# Reading a nanobody interface on RecU

Begin with a phenylalanine. It lies in a helix of the Holliday junction resolvase RecU, beside a leucine and flanked by arginines, a greasy spot in charged surroundings. Our binder is a nanobody designed against this site. Every structure here is computed, and the effect of each mutation is judged from a predicted interface, with nothing measured.

The target: MNNRRTAASIRRSYTGARSRAEGAGFESIIDNACAYYRSIGLADIEKTPEPMRPIGSPDRAGRFLACYTKQAQPDYKGVLKGGRAINFEAKHTDSDRLTFDRVLTAQALRLSRTEALGGVAFVLCSFSGRAFYRVPWAVWKDMKRLFGRKYITQSDIEIYRVPFAAPGVLLFLEGVKEEQ

The starting nanobody: EVQLVESGGGLVQPGGSLRLSCAASGVTSSNNIMGWFRQAPGKGREFVATHSISGSSYRTNYADSVKGRFTISRDNAGNSVYLQMNSLRAEDTAVYYCLFRGLDPDDLDGNPDYWGQGTQVTVSS

Co-folded model of the target and the binder:
Amino acid sequence: MNNRRTAASIRRSYTGARSRAEGAGFESIIDNACAYYRSIGLADIEKTPEPMRPIGSPDRAGRFLACYTKQAQPDYKGVLKGGRAINFEAKHTDSDRLTFDRVLTAQALRLSRTEALGGVAFVLCSFSGRAFYRVPWAVWKDMKRLFGRKYITQSDIEIYRVPFAAPGVLLFLEGVKEEQ
Amino acid sequence: EVQLVESGGGLVQPGGSLRLSCAASGVTSSNNIMGWFRQAPGKGREFVATHSISGSSYRTNYADSVKGRFTISRDNAGNSVYLQMNSLRAEDTAVYYCLFRGLDPDDLDGNPDYWGQGTQVTVSS
Repeated sequence: MNNRRTAASIRRSYTGARSRAEGAGFESIIDNACAYYRSIGLADIEKTPEPMRPIGSPDRAGRFLACYTKQAQPDYKGVLKGGRAINFEAKHTDSDRLTFDRVLTAQALRLSRTEALGGVAFVLCSFSGRAFYRVPWAVWKDMKRLFGRKYITQSDIEIYRVPFAAPGVLLFLEGVKEEQ
Repeated sequence: EVQLVESGGGLVQPGGSLRLSCAASGVTSSNNIMGWFRQAPGKGREFVATHSISGSSYRTNYADSVKGRFTISRDNAGNSVYLQMNSLRAEDTAVYYCLFRGLDPDDLDGNPDYWGQGTQVTVSS
């Protein structure tokens, strides 16, 4: 059997549970904000399910058998009041940087198509669950040219910082134009 | 509408220096990136240096090929950007283009690139 993508490539074990729990915390923050925006009629945004997750411990020769090589993060898609499309990726890090390749090629194509059609496209970033940024797709995709590197730091994107209202709502759409 | 006027190019010997200037007019965003890119014949446009202003902070970035030789700076008003080029080499020969991009966080899709017409730098004995 020639399956080089066995347990190590598809497993999302709980040995990384702390980092994954912090990422899951970010998803909960976004979900709460989406519910808020829906309740006040400003946006209707839904999370796209992850393409696959391990549902148990894989064995050494077999796996769950539906192997993936990537760690999926949910896409968020919807519409703003007025009908403007919105599409964004959520990326969490406990380090001092987010690298260009954190947005996968398929995700980048979808963000670019949304942007090309006049929609709102961005990467919503979390640094350690404490600071949050709405980085325009036009800036993220161009980071090598704009910042000279294939990664961004908080200082690179400080202008894109989004507020956290008390208690517990991340206002990641603050300042976004509803039309155009 | 942002308009960019470049100057300072010319012919210089290897080891020499030049200072490029780019003046921006029509600027409505105090948070922005300005910078320099270059294009040699038959090649793509290449990053040289950028200077970004975000609130009271700024950041400079350089291509590895020019670090230590080139210095990017701005005037006090922030509407002009300069590139001091020292220790010039033949491989620095190119048309140098000024870039401006606003960083208005409220306009996620309305911050277009503005480019100057280019200024020729030729390093030759």

Numbering is sequential along each chain and follows no antibody scheme. That phenylalanine is the target's F147, and the binder's I33 rests on it and on neighbouring L146. The binder's CDR2 loop lies along the target's D156 and I159, while CDR3 reaches from R145 across to R84. Each variant is built on the running best and compared with it.

## 1. T50→M/D109→S

The binder's T50, in CDR2, hydrogen-bonds to the backbone of the target's L146. D109, in CDR3, forms a salt bridge with the target's R84.

This variant is predicted to bind more weakly, and no reliable pose emerges. Methionine lacks the hydroxyl and serine lacks the charge, so either could be responsible.

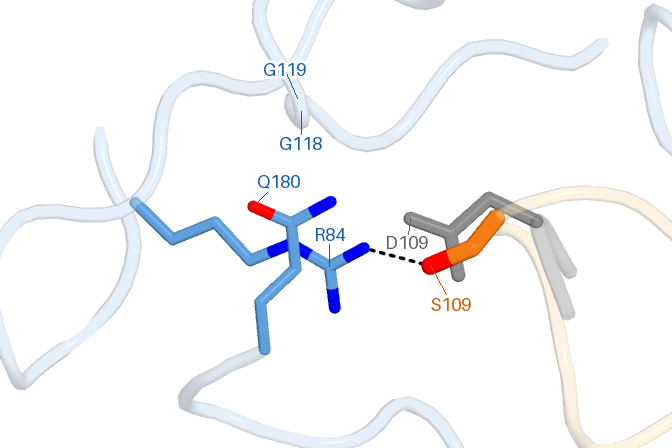
D109→S near the target's R84 and G119, with the old side chain gray, the new one orange and target residues blue. Dashes in these pictures mark polar contacts in a single prediction; the description keeps to bonds found in a majority of the models.

## 2. L99→P/L103→Y

Both leucines belong to CDR3. L99 grazes the target's R145, and L103 grazes its I159 and Y160.

The modelled interface deteriorates, leaving the binder's placement uncertain. Such light contacts explain little, though proline might distort the base of the loop.

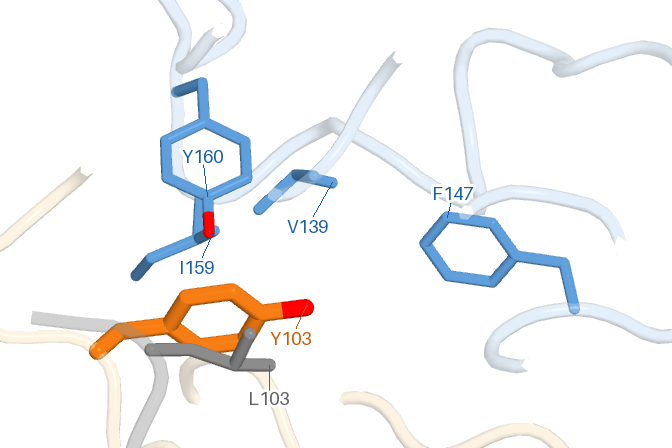
L103→Y, laid onto the earlier pose, with the target's F147, I159 and Y160.

## 3. T50→E/D106→L/D109→E

We return to T50's backbone bond and D109's salt bridge, and add CDR3's D106, which lies against the target's G175.

Together the mutations are predicted to be harmful, with no dependable pose. A charge at position 50 may sit badly beside the target's hydrophobic L146, but we cannot separate the three effects.

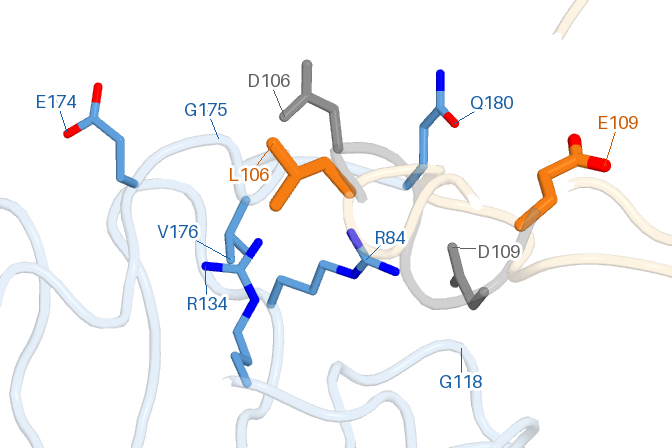
D106→L/D109→E, laid onto the earlier pose, near the target's R84 and G175.

## 4. L108→P

L108, in CDR3, nestles against the target's R134, P136 and V176.

Weaker binding is predicted, and the pose becomes unreliable. Here we have a single cause. Proline has less reach than leucine and constrains the backbone, so it probably cannot fill the same patch.

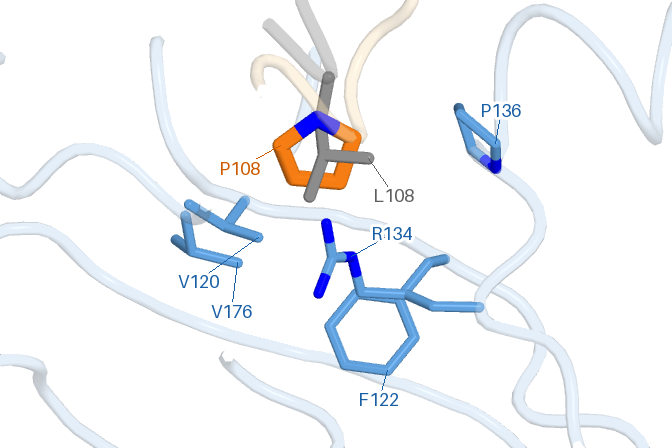
L108→P beside the target's F122, R134, P136 and V176.

## 5. R59→Y/D106→N/D109→E

R59, in CDR2, pairs with the target's D156 while sitting near the like-charged R149. The binder's D106 and D109 contact the target's G175 and R84, respectively.

The modelled interface deteriorates, and no trustworthy arrangement is found. One salt bridge loses its charge and another gets a longer side chain, and either might matter. The running best is still our starting design.

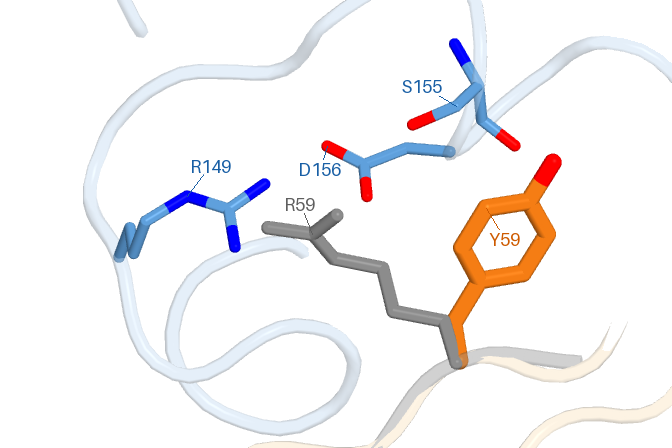
R59→Y, laid onto the earlier pose, with the target's R149, S155 and D156.

## 6. D106→E/L108→I

Both mutations are conservative. D106 rests on the target's G175, and L108 on its R134, P136 and V176.

This variant is predicted to bind more tightly and becomes the running best. E106 only brushes the target's G175 and K177. I108 keeps R134 and P136, trading V176 for V120 and F122 in the target's strands. Isoleucine's branching may suit that surface, but neither mutation can claim the gain alone.

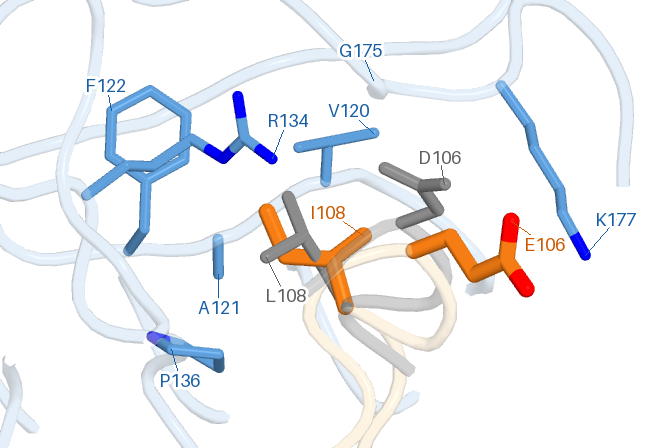
D106→E/L108→I among the target's V120, F122, P136, G175 and K177.

## 7. L103→Y/P105→M

In the running best, L103 makes a backbone hydrogen bond with the target's Y160. P105, further along CDR3, leans on the target's I159 and Y160.

The modelled interface deteriorates sharply, with no credible pose. Proline may hold this turn in shape, or tyrosine may be too bulky.

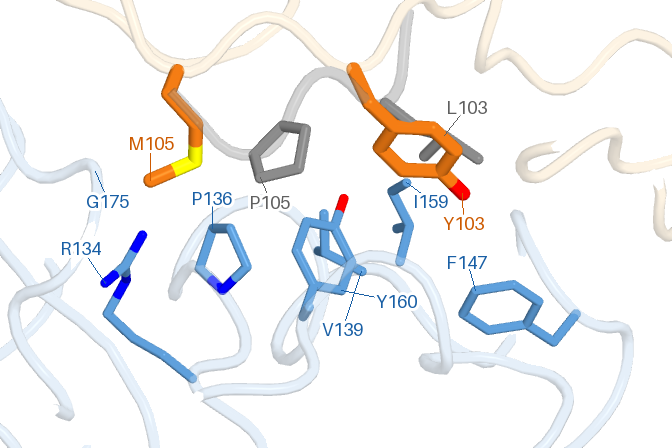
L103→Y/P105→M, laid onto the earlier pose, near the target's I159 and Y160.

## 8. R101→Y

CDR3's R101 is busy. On the target, it hydrogen-bonds to the A138 backbone, pairs with D142 and rests on L146, but also approaches the positive R145.

The mutation is predicted to be helpful, and we keep it. Y101 lies on the target's V139 and L146, suggesting that hydrophobic contact without repulsion outweighs the salt bridge.

CDR2 changes too. The binder's S54 and S56 gain hydrogen bonds to the target's E158, and S57 meets its S155. Meanwhile the binder's T50 and L103 lose their hydrogen bonds, and R59 its salt bridge, so the benefit may not be purely local.

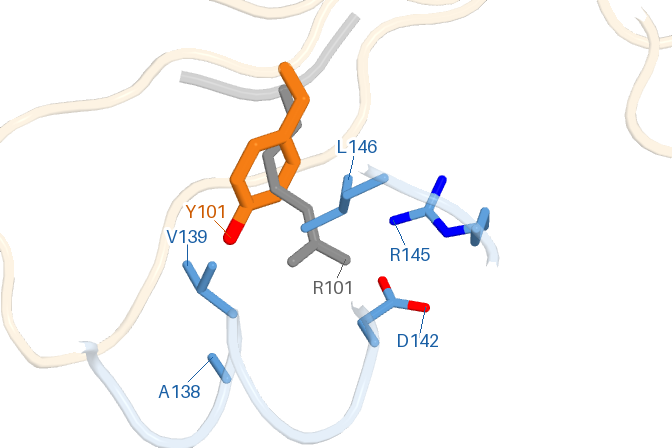
R101→Y with the target's V139, D142, R145 and L146.

## 9. G55→D/Y101→D/I108→P

G55, in CDR2, skims the target's E158 and I159. Y101 covers the target's V139 and L146, and I108 its patch around F122.

Binding is predicted to be much weaker, and the pose is unresolved. Proline at 108 is already suspect from variant 4, and the new aspartates could be repelled by the target's E158 and D142.

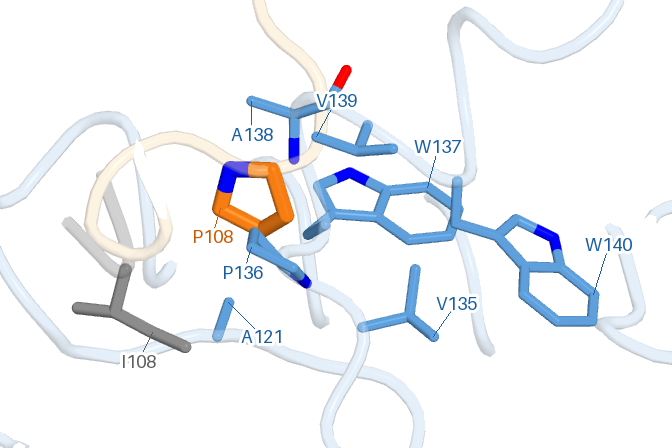
I108→P, laid onto the earlier pose, near the target's A121, P136 and V139.

## 10. S54→F/Y58→D/Y101→R

S54, in CDR2, hydrogen-bonds to the target's backbone at D156, E158 and I159. Y58 has no lasting contact, and Y101 sits on the target's V139 and L146.

The combination is predicted to be very harmful, with no reliable pose. Arginine at 101 reverses a gain, yet earlier designs kept their pose with it. That points toward the CDR2 mutations, perhaps phenylalanine crowding a spot suited to a small hydroxyl.

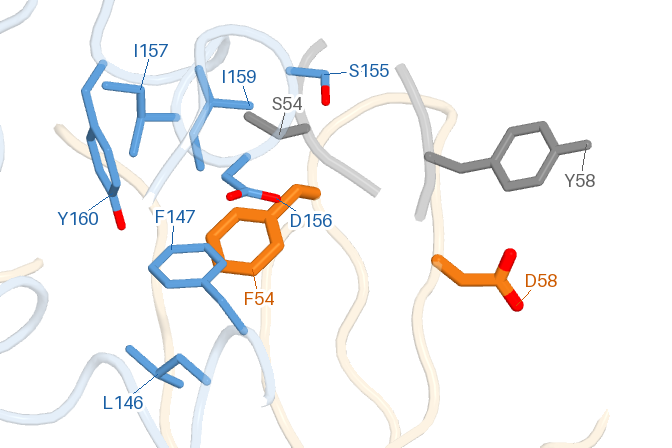
S54→F/Y58→D near the target's D156, I157 and I159.

## 11. R59→Y

R59 now hydrogen-bonds to the target's T153 and lies against its R149, despite their shared charge.

The modelled interface deteriorates markedly. Y59 finds the target's F147, S155 and D156, but the binder's S56 and S57 lose their bonds to E158, and S57 leaves S155. The ring seems to unsettle CDR2. Exchanging arginine for tyrosine plays out very differently here than at position 101.

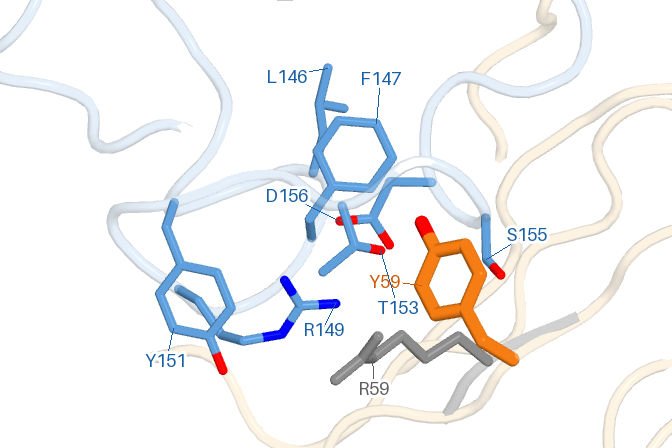
R59→Y among the target's F147, R149, T153, S155 and D156.

## 12. E106→Y/N111→H

Back in CDR3, E106 rests on the target's G175, while N111 has no persistent partner.

Tighter binding is predicted, so both mutations join the running best. Y106 spreads over the target's E174 and G175, and H111 makes no stable contact in this model. A flat ring may suit the exposed glycine, while also removing a negative charge near E174, though a contribution from histidine remains possible.

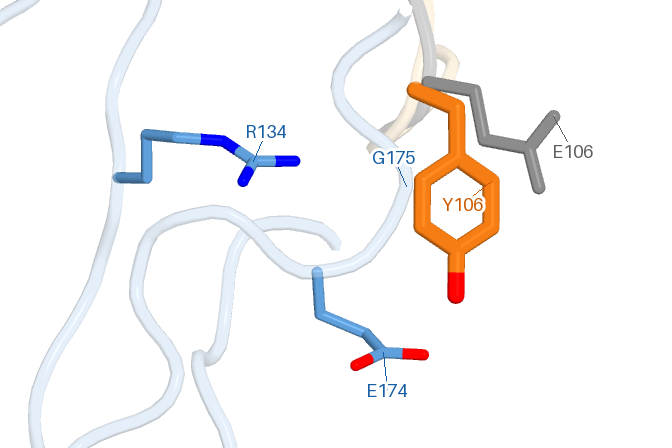
E106→Y beside the target's R134, E174 and G175.

## 13. D104→N/G110→S/D113→E

All three sit in CDR3. D104 brushes the target's I159 and Y160, G110 brushes its A138, and D113 forms a salt bridge with its R145.

The modelled interface improves, and we carry all three forward. N104 makes the same light contacts, S110 has no regular partner, and E113 keeps the bridge while nearing the target's negative D142.

Elsewhere, the binder's T50 regains its bond to L146, S54 settles on I159 and R59 bonds to T153. The binder's N61 loses a bond to the F147 backbone, and Y101 leaves V139. These mixed changes offer no clear explanation.

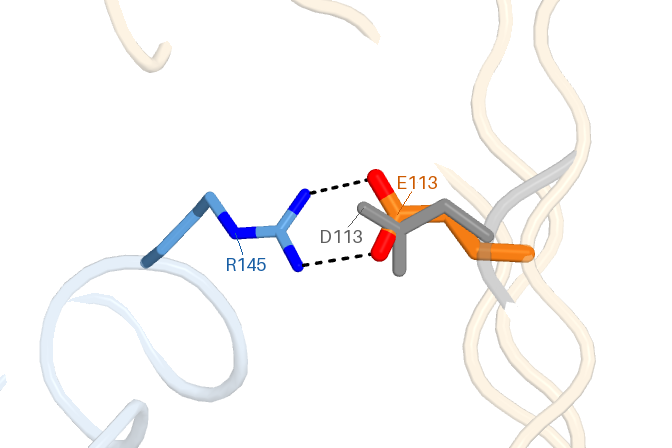
D113→E facing the target's R145.

## 14. I108→L

I108 contacts the target's V120, F122, R134 and P136, and this mutation restores the original leucine.

The change is predicted to be harmless, with no clear benefit, so isoleucine stays. L108 retains every partner except V120. Either side chain appears to fit, which cautions us against crediting isoleucine for variant 6.

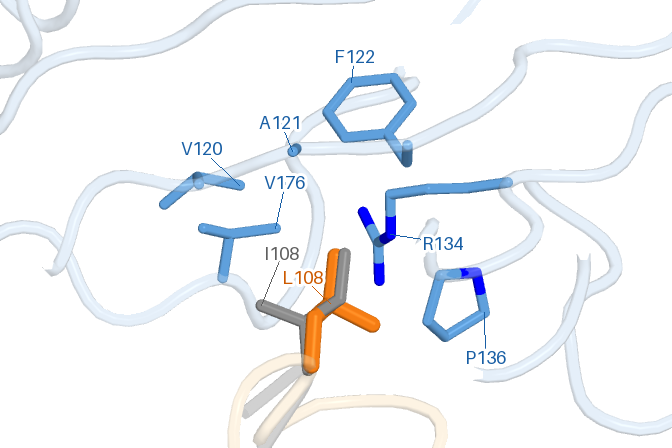
I108→L against the target's V120, F122, R134 and P136.

## 15. N104→D/D107→N/D109→S

N104 lightly touches the target's I159 and Y160. D107, also in CDR3, forms a salt bridge with the target's K177, as D109 does with its R84.

This variant is predicted to bind more weakly and is set aside. D104 changes no contacts, N107 merely grazes K177, and S109 keeps a hydrogen bond to R84. Although the binder's N61 recovers its bond to F147, the lost charge pairs probably cost more.

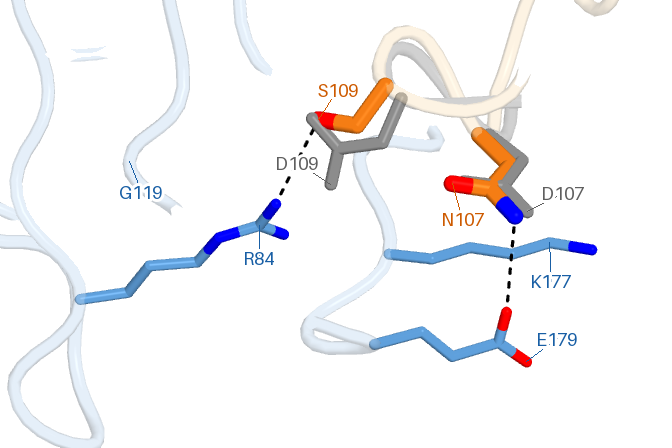
D107→N/D109→S with the target's K177 and R84.

## What this target wants

The overall best is variant 13, which has a confidently modelled interface and is predicted to bind far more tightly than the start. It carries R101→Y/D104→N/D106→Y/L108→I/G110→S/N111→H/D113→E. In its final model, H111 also reaches the target's P136 and V139.

The final nanobody: EVQLVESGGGLVQPGGSLRLSCAASGVTSSNNIMGWFRQAPGKGREFVATHSISGSSYRTNYADSVKGRFTISRDNAGNSVYLQMNSLRAEDTAVYYCLFYGLNPYDIDSHPEYWGQGTQVTVSS

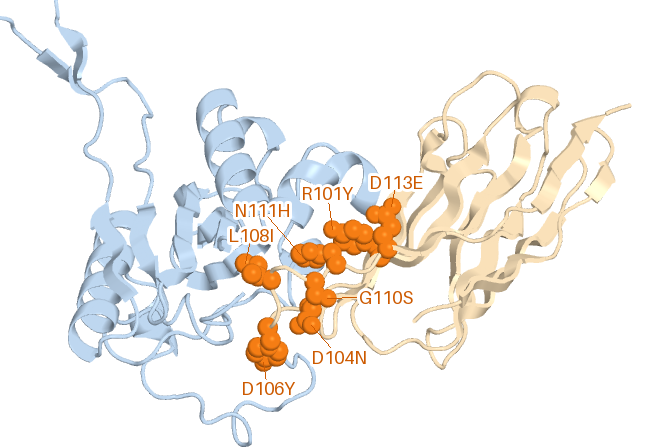
The final complex, with the target pale blue, the binder pale orange and side chains that differ from the start as orange spheres.

The predictions favor hydrophobic contact in CDR3: tyrosine at binder position 101 over the target's L146, and leucine or isoleucine at 108 against its F122, R134 and P136. Tyrosine at 106 over the target's G175 looks useful, though it is never tested alone. The binder's I33, never varied, covers the phenylalanine we began with.

Around those contacts, the models favor acidic side chains at binder positions 107, 109 and 113, facing the target's K177, R84 and R145. In CDR2 they favor arginine at 59 and small hydroxyl side chains at 50, 54, 56 and 57, which bond to the target's L146 backbone and its D156 to I159 stretch. Of these preferences, only R59 is isolated by a single mutation.

The clearest things to avoid, by these predictions, are proline at binder position 108 and tyrosine at 59. More tentatively, they argue against bulk at 50, 54 or 103, replacing P105, and removing the acids that meet the target's positive charges.